Researcher: A binder that covers a mix of greasy side chains, acids and exposed backbone has to fit the nonpolar parts and compensate the polar ones for the water they lose. That is the problem for a 63-residue minibinder on the arginine repressor of an Oscillospiraceae bacterium.

The target is: MKSERQQKILELIREYEIETQEELIFYLNKYGFETTQATVSRDIRELKLTKVTNSVGNYKYAVQGTASGAIPAPKFNGALVDSITKVSFANNIIVLKTFPGLANAIGAGIDAIRSPEILGCIAGDDTVMVVVASDGAAEDLADKIKHMMRSA

The binder starts as: SPEDPRAVRRAEVALQYFLLYGGDPRELLRRQEEYLRRVSDPAERRRIRLYIRFLRRWIRKNQ

Co-folded model of the target and the binder:
Amino acid sequence: MKSERQQKILELIREYEIETQEELIFYLNKYGFETTQATVSRDIRELKLTKVTNSVGNYKYAVQGTASGAIPAPKFNGALVDSITKVSFANNIIVLKTFPGLANAIGAGIDAIRSPEILGCIAGDDTVMVVVASDGAAEDLADKIKHMMRSA
Amino acid sequence: SPEDPRAVRRAEVALQYFLLYGGDPRELLRRQEEYLRRVSDPAERRRIRLYIRFLRRWIRKNQ
């Protein structure tokens, strides 16, 4: 089970936006846990902590698999299209293939576009299916995505 | 290039989202390595190799 130090870490990352191991060490020391960077690094791994971005683009520690308030959706831009391996469309449906495991990120990016032409999408493990309002809009969006892939 | 700070930040975006949904980065790496064995297109092989290198570096730095 979690030690008293590890329990305090979980409290601290909920209460404060902690961006670095040094900040985490600072708060631990403040609350009476004298600790080393090696110990904190091990705790981060054991607690499955990761850095996430907040709404203004700064990082903070959070537990993997939990939502800490509203998690901003990733912007659909060149950074996300780097994990797309193929773009196809048929009629008003676009199919995006992704690196294994990354389809959910792509799907979240599609949702964040908020274009009225996009009716919705479903993401699997390596595939995103996007339903578009018209065949022309689907071709236009697919072409735009292909262009972003070449520019990346 | 893998040393370009912008390329590192770009690659990190999708990873951070994967991690937020409870994904295991070592398992993600293993799956990319398996995927690379199946890919024949040279451009896709280059992209997945770069992503694998990024993941290995990220895991080393963050674990």

Modeller: Every structure and binding verdict here comes from computation, and none from measurement. Each step makes substitutions in the parent, meaning the best binder so far.

Researcher: Binder L19 rests on target T50 and shares a backbone hydrogen bond with target G65, while binder P25 grazes target Q64. Does L19I with P25L help, hurt or do neither?

Modeller: It hurts predicted binding badly, leaving no reliable docked arrangement. A β-branched isoleucine may strain helix 1, or helix 2 may need its proline.

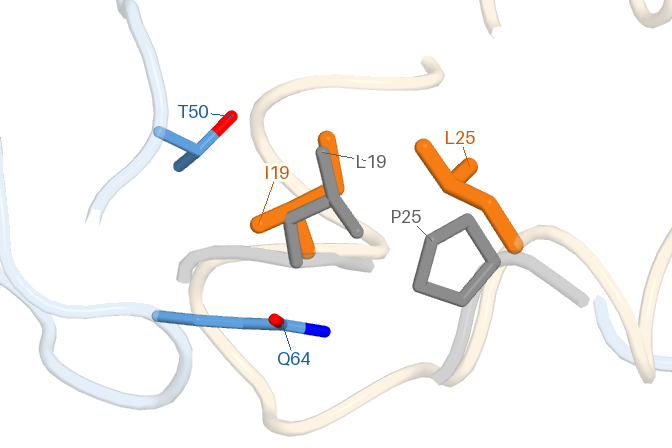
L19I and P25L near target T50 and Q64, with old side chains gray, new ones orange and target residues blue. The close-ups each come from a single predicted structure, whose polar contacts are dashed; only those that persist from model to model count as bonds in the text.

Researcher: In binder helix 2, R31 meets target P100 and forms a salt bridge with target D125. In helix 3, I48 lies against target F99. What do R31K and I48A do to binding?

Modeller: They improve it in the prediction, and both carry forward. Lysine keeps arginine's contacts, while alanine hardly reaches target F99. The binder shifts, bringing its E44 onto target F99 and its R47 onto target D82, though helix 1 loses some packing. The smaller alanine may let helix 3 settle differently.

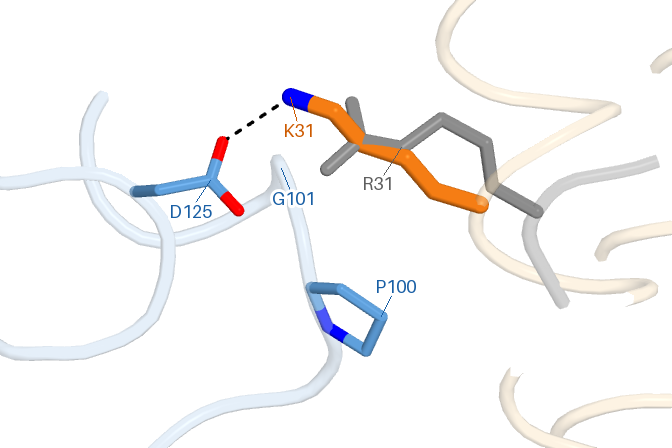
R31K beside target P100, G101 and D125.

Researcher: Binder A14 skims target A79, L80 and A105, and binder Y51 covers target F99 and L102. True or false: A14M with Y51F weakens binding.

Modeller: True, it is predicted to be weaker. Methionine reaches target L80 and L102, but phenylalanine loses target F99, and the contacts just gained by binder E44 and R47 disappear. Losses along helix 3 may outweigh the added packing.

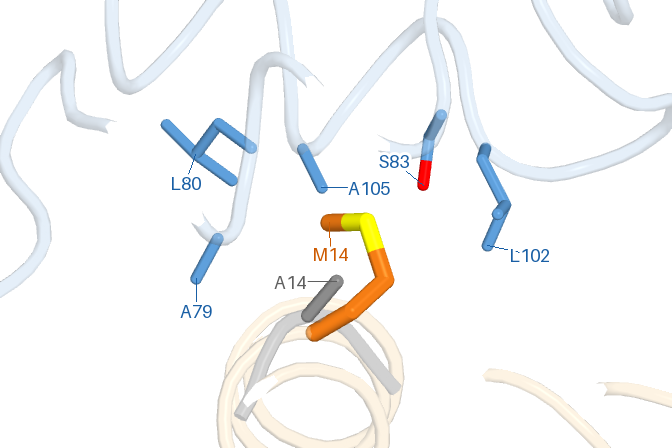
A14M overlaid near target A79, L80, S83, L102 and A105.

Researcher: Binder Y35 sits on target F99 and P100, and binder E44 on target T85 and F99. Is the variant with Y35R and E44D worse than the parent?

Modeller: Yes, far worse by prediction, with no dependable placement. Replacing a ring with a charge while shortening the glutamate probably strips cover from target F99.

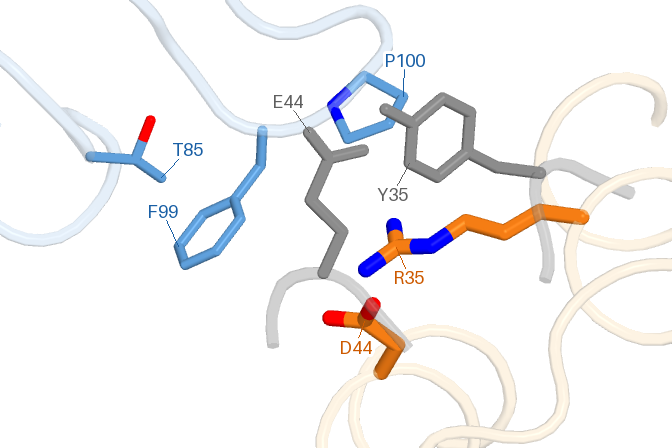
Y35R and E44D around target T85, F99 and P100.

Researcher: Binder G23, in a loop, has no lasting target contact, and binder A48 just brushes target F99. How do you rate G23L with A48W?

Modeller: It hurts severely in the model, which cannot place the binder with confidence. Tryptophan may be too large beside target F99, or the loop may need glycine's flexibility.

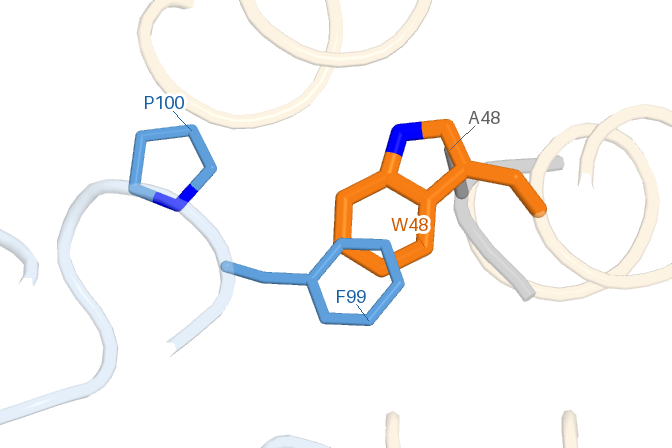
A48W overlaid on the parent's pose near target F99 and P100.

Researcher: Binder Q32 hydrogen-bonds to the backbone of target P100, and binder Y51 lies over target F99 and L102. Briefly, Q32G with Y51F and binding?

Modeller: They greatly impair predicted binding, and no trustworthy complex emerges. Glycine removes the bonding amide and may loosen helix 2. Y51F has now appeared in two losing pairs, though never alone.

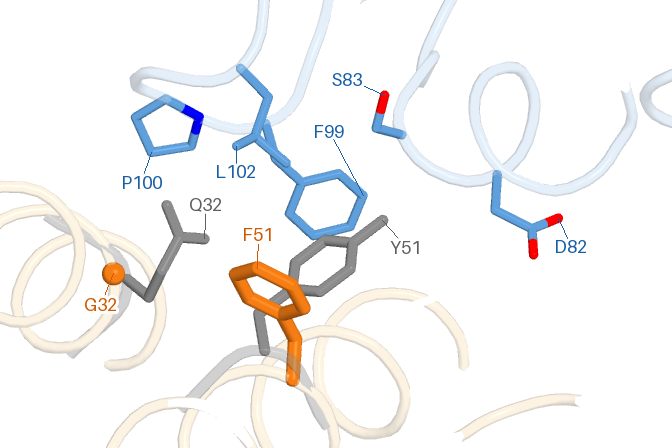
Y51F and Q32G overlaid near target D82, S83, F99, P100 and L102.

Researcher: Binder A14 lightly meets target A79, L80 and A105, while binder E44 contacts target T85 and F99. True or false: A14R with E44R makes a weaker binder.

Modeller: True, it is expected to be much weaker, with no settled position. Both sites face largely nonpolar surface, where long, charged arginines are probably costly to bury.

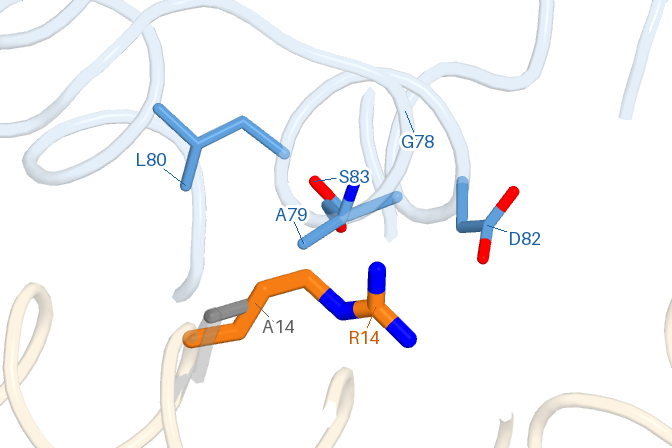
A14R overlaid near target G78, A79, L80, D82 and S83.

Researcher: Binder R10 lies along target G78 and A79, bonds to the former's backbone and pairs with target D82. Binder E44 touches target T85 and F99. Is R10H with E44L worse than the parent?

Modeller: No, it is computed to be about equivalent, so the parent stays. Histidine trades the salt bridge for a hydrogen bond and packing with target D82, and leucine keeps glutamate's contacts. Neither original charge seems essential.

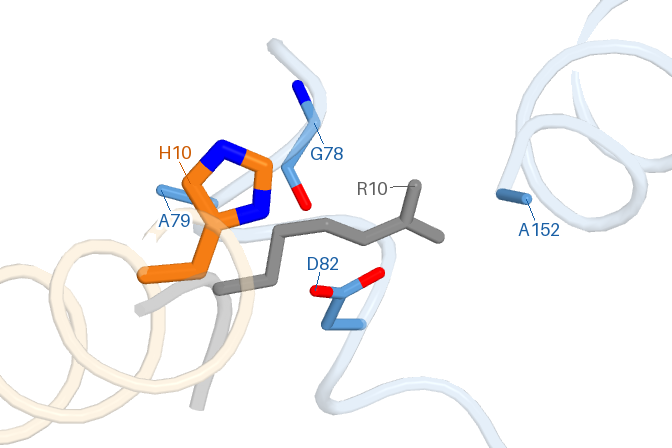
R10H beside target G78, A79 and D82.

Researcher: Binder F18 leans on target G101 and L102, while the binder's terminal Q63 has no regular partner. Is F18D with Q63I helpful, harmful or neutral?

Modeller: Very harmful in the prediction, and the docking becomes uncertain. The likelier cause is aspartate, whose charge would sit beside hydrophobic target L102.

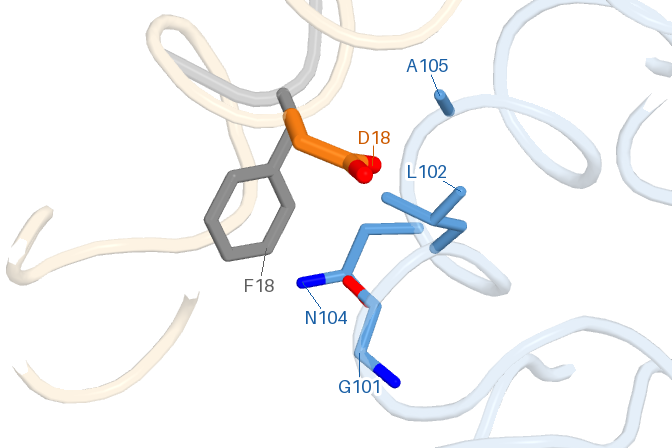
F18D overlaid near target G101, L102, N104 and A105.

Researcher: Binder Q32 bonds to the target backbone at P100, and binder L55 makes no consistent target contact. What is the effect of Q32N with L55I?

Modeller: Modelled binding drops sharply. Asparagine keeps the bond, but the binder moves. Despite some new helix 1 contacts, its R10, V13 and L28 lose interactions with target G78, A79 and L102, respectively. The shorter amide may pull it out of position, or isoleucine may disturb its fold.

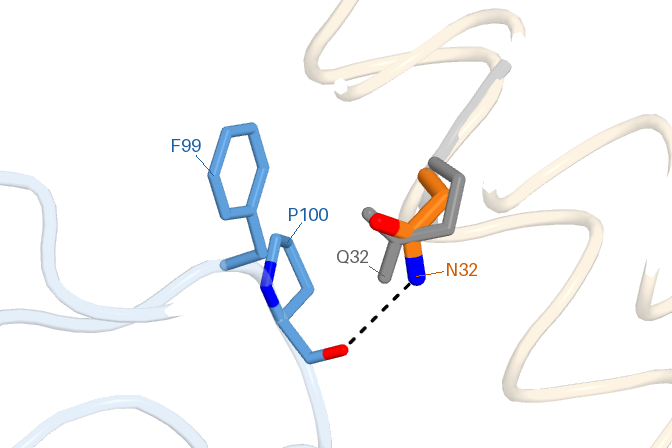
Q32N overlaid beside target F99 and P100.

Researcher: Binder Y17 now rests against target L80 and A105, and binder L19 no longer holds a target contact. True or false: Y17S with L19K weakens binding.

Modeller: True, it is predicted to be far weaker, with no credible bound arrangement. Serine probably leaves bare the hydrophobic patch under the ring, though lysine may contribute.

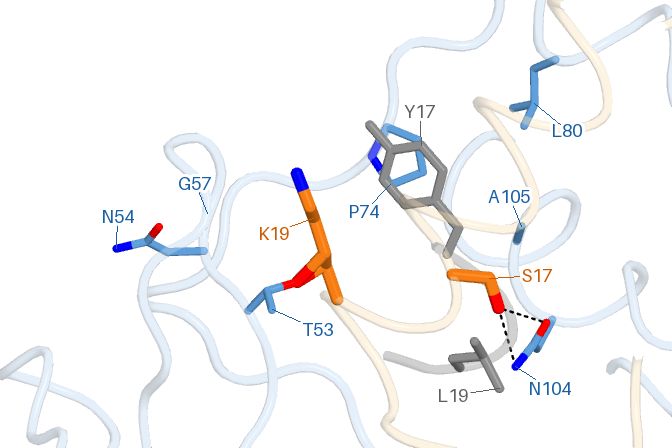
Y17S and L19K with target residues including P74, L80 and A105.

Researcher: Binder L28 contacts target G101 and L102, and binder K31 meets target P100 and pairs with target D125. Does L28Q with K31G bind worse than the parent?

Modeller: Yes, far worse in the model, which finds no convincing fit. The pair plausibly sacrifices nonpolar packing, a salt bridge and helix stability together.

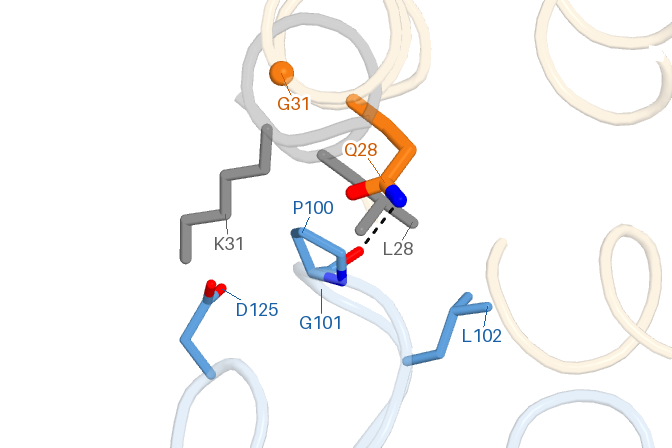
L28Q and K31G near target P100, G101, L102 and D125.

Researcher: Binder R10 engages target G78, A79 and D82, while binder A14 only skirts target A79, L80 and A105. How do you rate R10H with A14M?

Modeller: It helps predicted binding, and this becomes the parent. Histidine hydrogen-bonds to target D82, methionine nestles against target L80, S83 and L102, and binder Y21 gains target P74. Filling that hollow probably helps. Since A14M loses when paired with Y51F, either that partner is costly or methionine needs the histidine nearby.

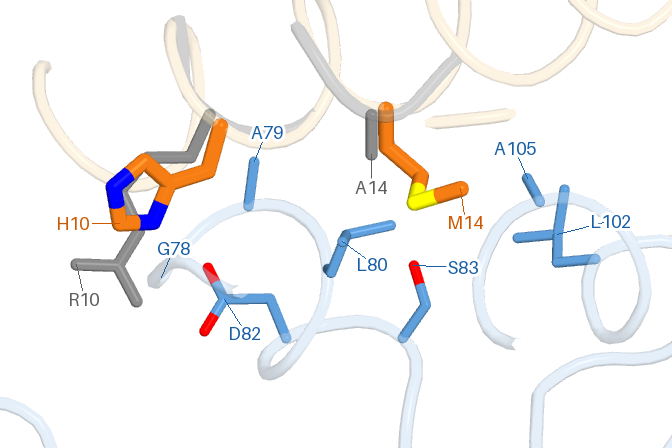
R10H and A14M overlaid near target A79, L80, D82, S83 and L102.

Researcher: Binder K31 contacts target P100 and D125. Binder R47 touches target F99 and holds target D82 by a salt bridge and a bond to its backbone. What do K31P and R47H do to binding?

Modeller: They impair it heavily in the prediction, leaving the placement unresolved. Proline likely disrupts helix 2, and histidine lacks arginine's reach and dependable charge.

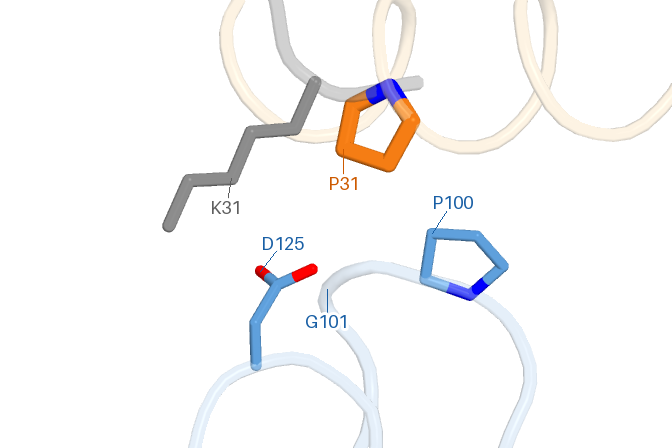
K31P beside target P100, G101 and D125.

Researcher: Binder H10 sits on target G78 and A79 and bonds to target D82, while binder Q32 bonds to target P100. True or false: H10R with Q32N weakens binding.

Modeller: True, computed binding is much weaker. Arginine restores the salt bridge and asparagine keeps the backbone bond, but binder Y17, Y21 and E44 slip off target L80, P74 and T85, respectively. Again, the shorter amide may hold its bond at the expense of packing elsewhere.

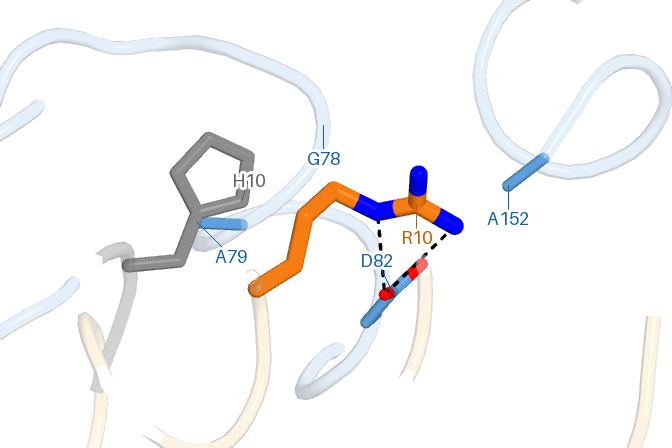
H10R beside target G78, A79 and D82.

Researcher: Binder F18 presses on target L102, and binder E44 on target T85 and F99. Is the variant with F18A and E44L worse than the parent?

Modeller: No, it is predicted to be better, and both substitutions are kept. Leucine covers target T85 and F99, while alanine only grazes target L102 and A105. Binder Y21 gains target I71 and a backbone bond to target N104, though binder L28 leaves target L102 and binder Y51 loses a bond to target S83. Leucine may suit its greasy neighbour, and removing the ring may let helix 1 seat closer.

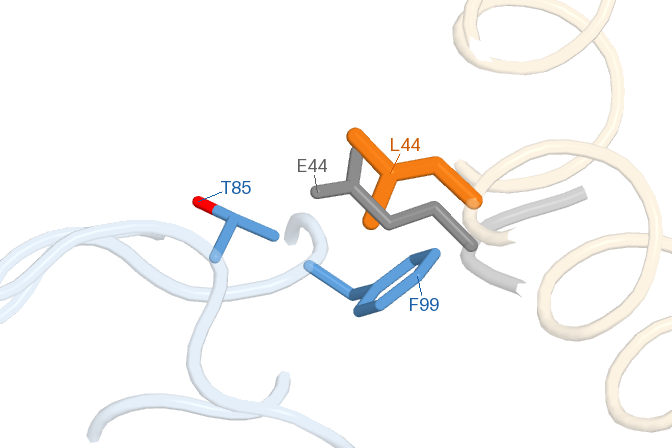
E44L beside target T85 and F99.

Researcher: Binder Q32 still bonds to target P100, and binder K61 has no stable target partner. Does Q32N with K61E help, hurt or change nothing?

Modeller: It hurts predicted binding. The bond survives and binder A48 gains contact with target F99, so the contacts do not explain the loss. Every pair containing Q32N has lost, which casts suspicion on asparagine without isolating it.

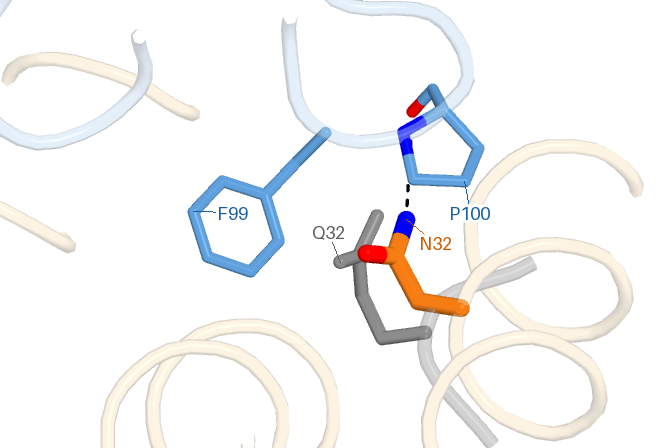
Q32N beside target F99 and P100.

Researcher: Binder Y17 spans target P74 and L80, and binder A48 scarcely reaches target F99. Briefly, Y17E with A48I and binding?

Modeller: Expected binding falls steeply. Isoleucine regains target F99, but glutamate only brushes target L80 and A105. Binder Y21 loses target I71 and N104, and binder R47 stops packing against target D82. A carboxylate probably replaces the ring poorly, and isoleucine may push helix 3 back.

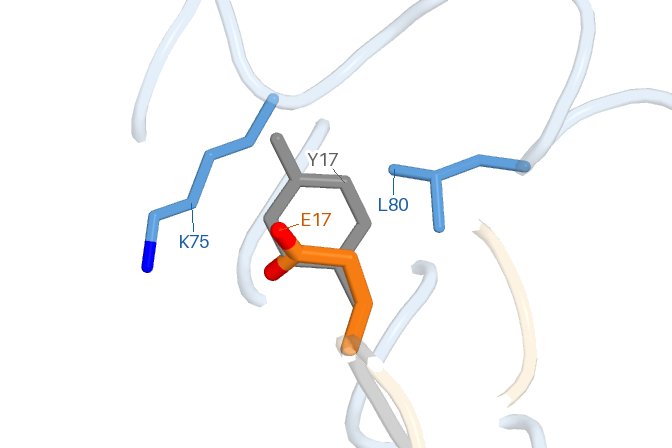
Y17E overlaid near target K75 and L80.

Researcher: Binder L28 rests on target G101, and binder L44 on target T85 and F99. Is L28E with L44V worse than the parent?

Modeller: Yes, far worse by prediction. Glutamate makes only glancing contact, valine loses target T85, and binder H10 leaves target G78 and A79 for the backbone of target D82 and S83. Valine may be too short, and glutamate may be repelled by target D125.

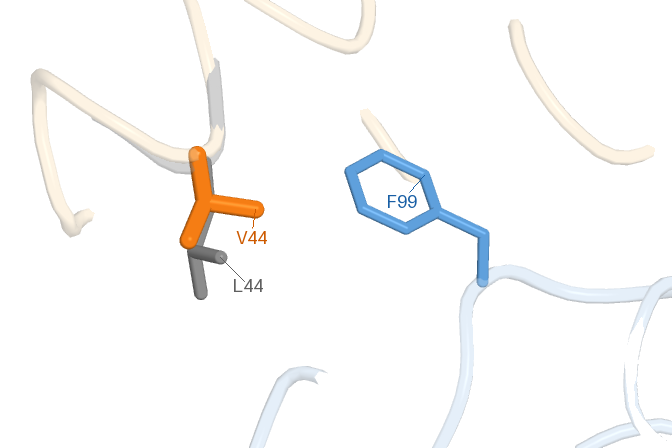
L44V overlaid beside target F99.

Researcher: Which design comes out best overall?

Modeller: The one carrying R10H, A14M, F18A, R31K, E44L and I48A. Its interface is modelled confidently, and its predicted binding is far better than the starting design's.

Its sequence is: SPEDPRAVRHAEVMLQYALLYGGDPRELLRKQEEYLRRVSDPALRRRARLYIRFLRRWIRKNQ

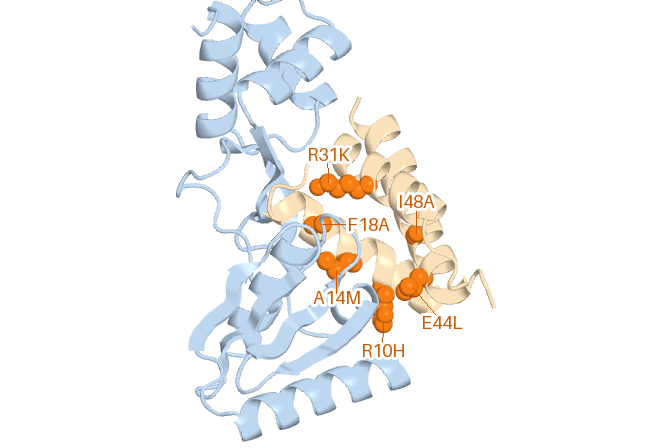
The whole final complex, with the target pale blue, the binder pale orange and side chains that differ from the start as orange spheres.

Researcher: What does this target want from a binder?

Modeller: The substitutions come in pairs, so individual preferences are inferences. On binder helix 1, the predictions favor histidine at 10 bonding to target D82, together with methionine at 14 against target L80 and L102. Binder tyrosines 17 and 21 cover target P74, and alanine suffices at binder position 18.

On helix 2, they favor leucine at 28, a positive charge at 31 for target D125, glutamine at 32 for the backbone of target P100, and an aromatic ring at 35. On helix 3, they favor surrounding target F99 with leucine at 44, a small residue at 48, tyrosine at 51 and arginine at 47, which also pairs with target D82.

They disfavor charges at binder positions 14, 17, 18, 28 and 35, glycine or proline in the middle of helix 2, a shorter amide at 32 and bulk at 48.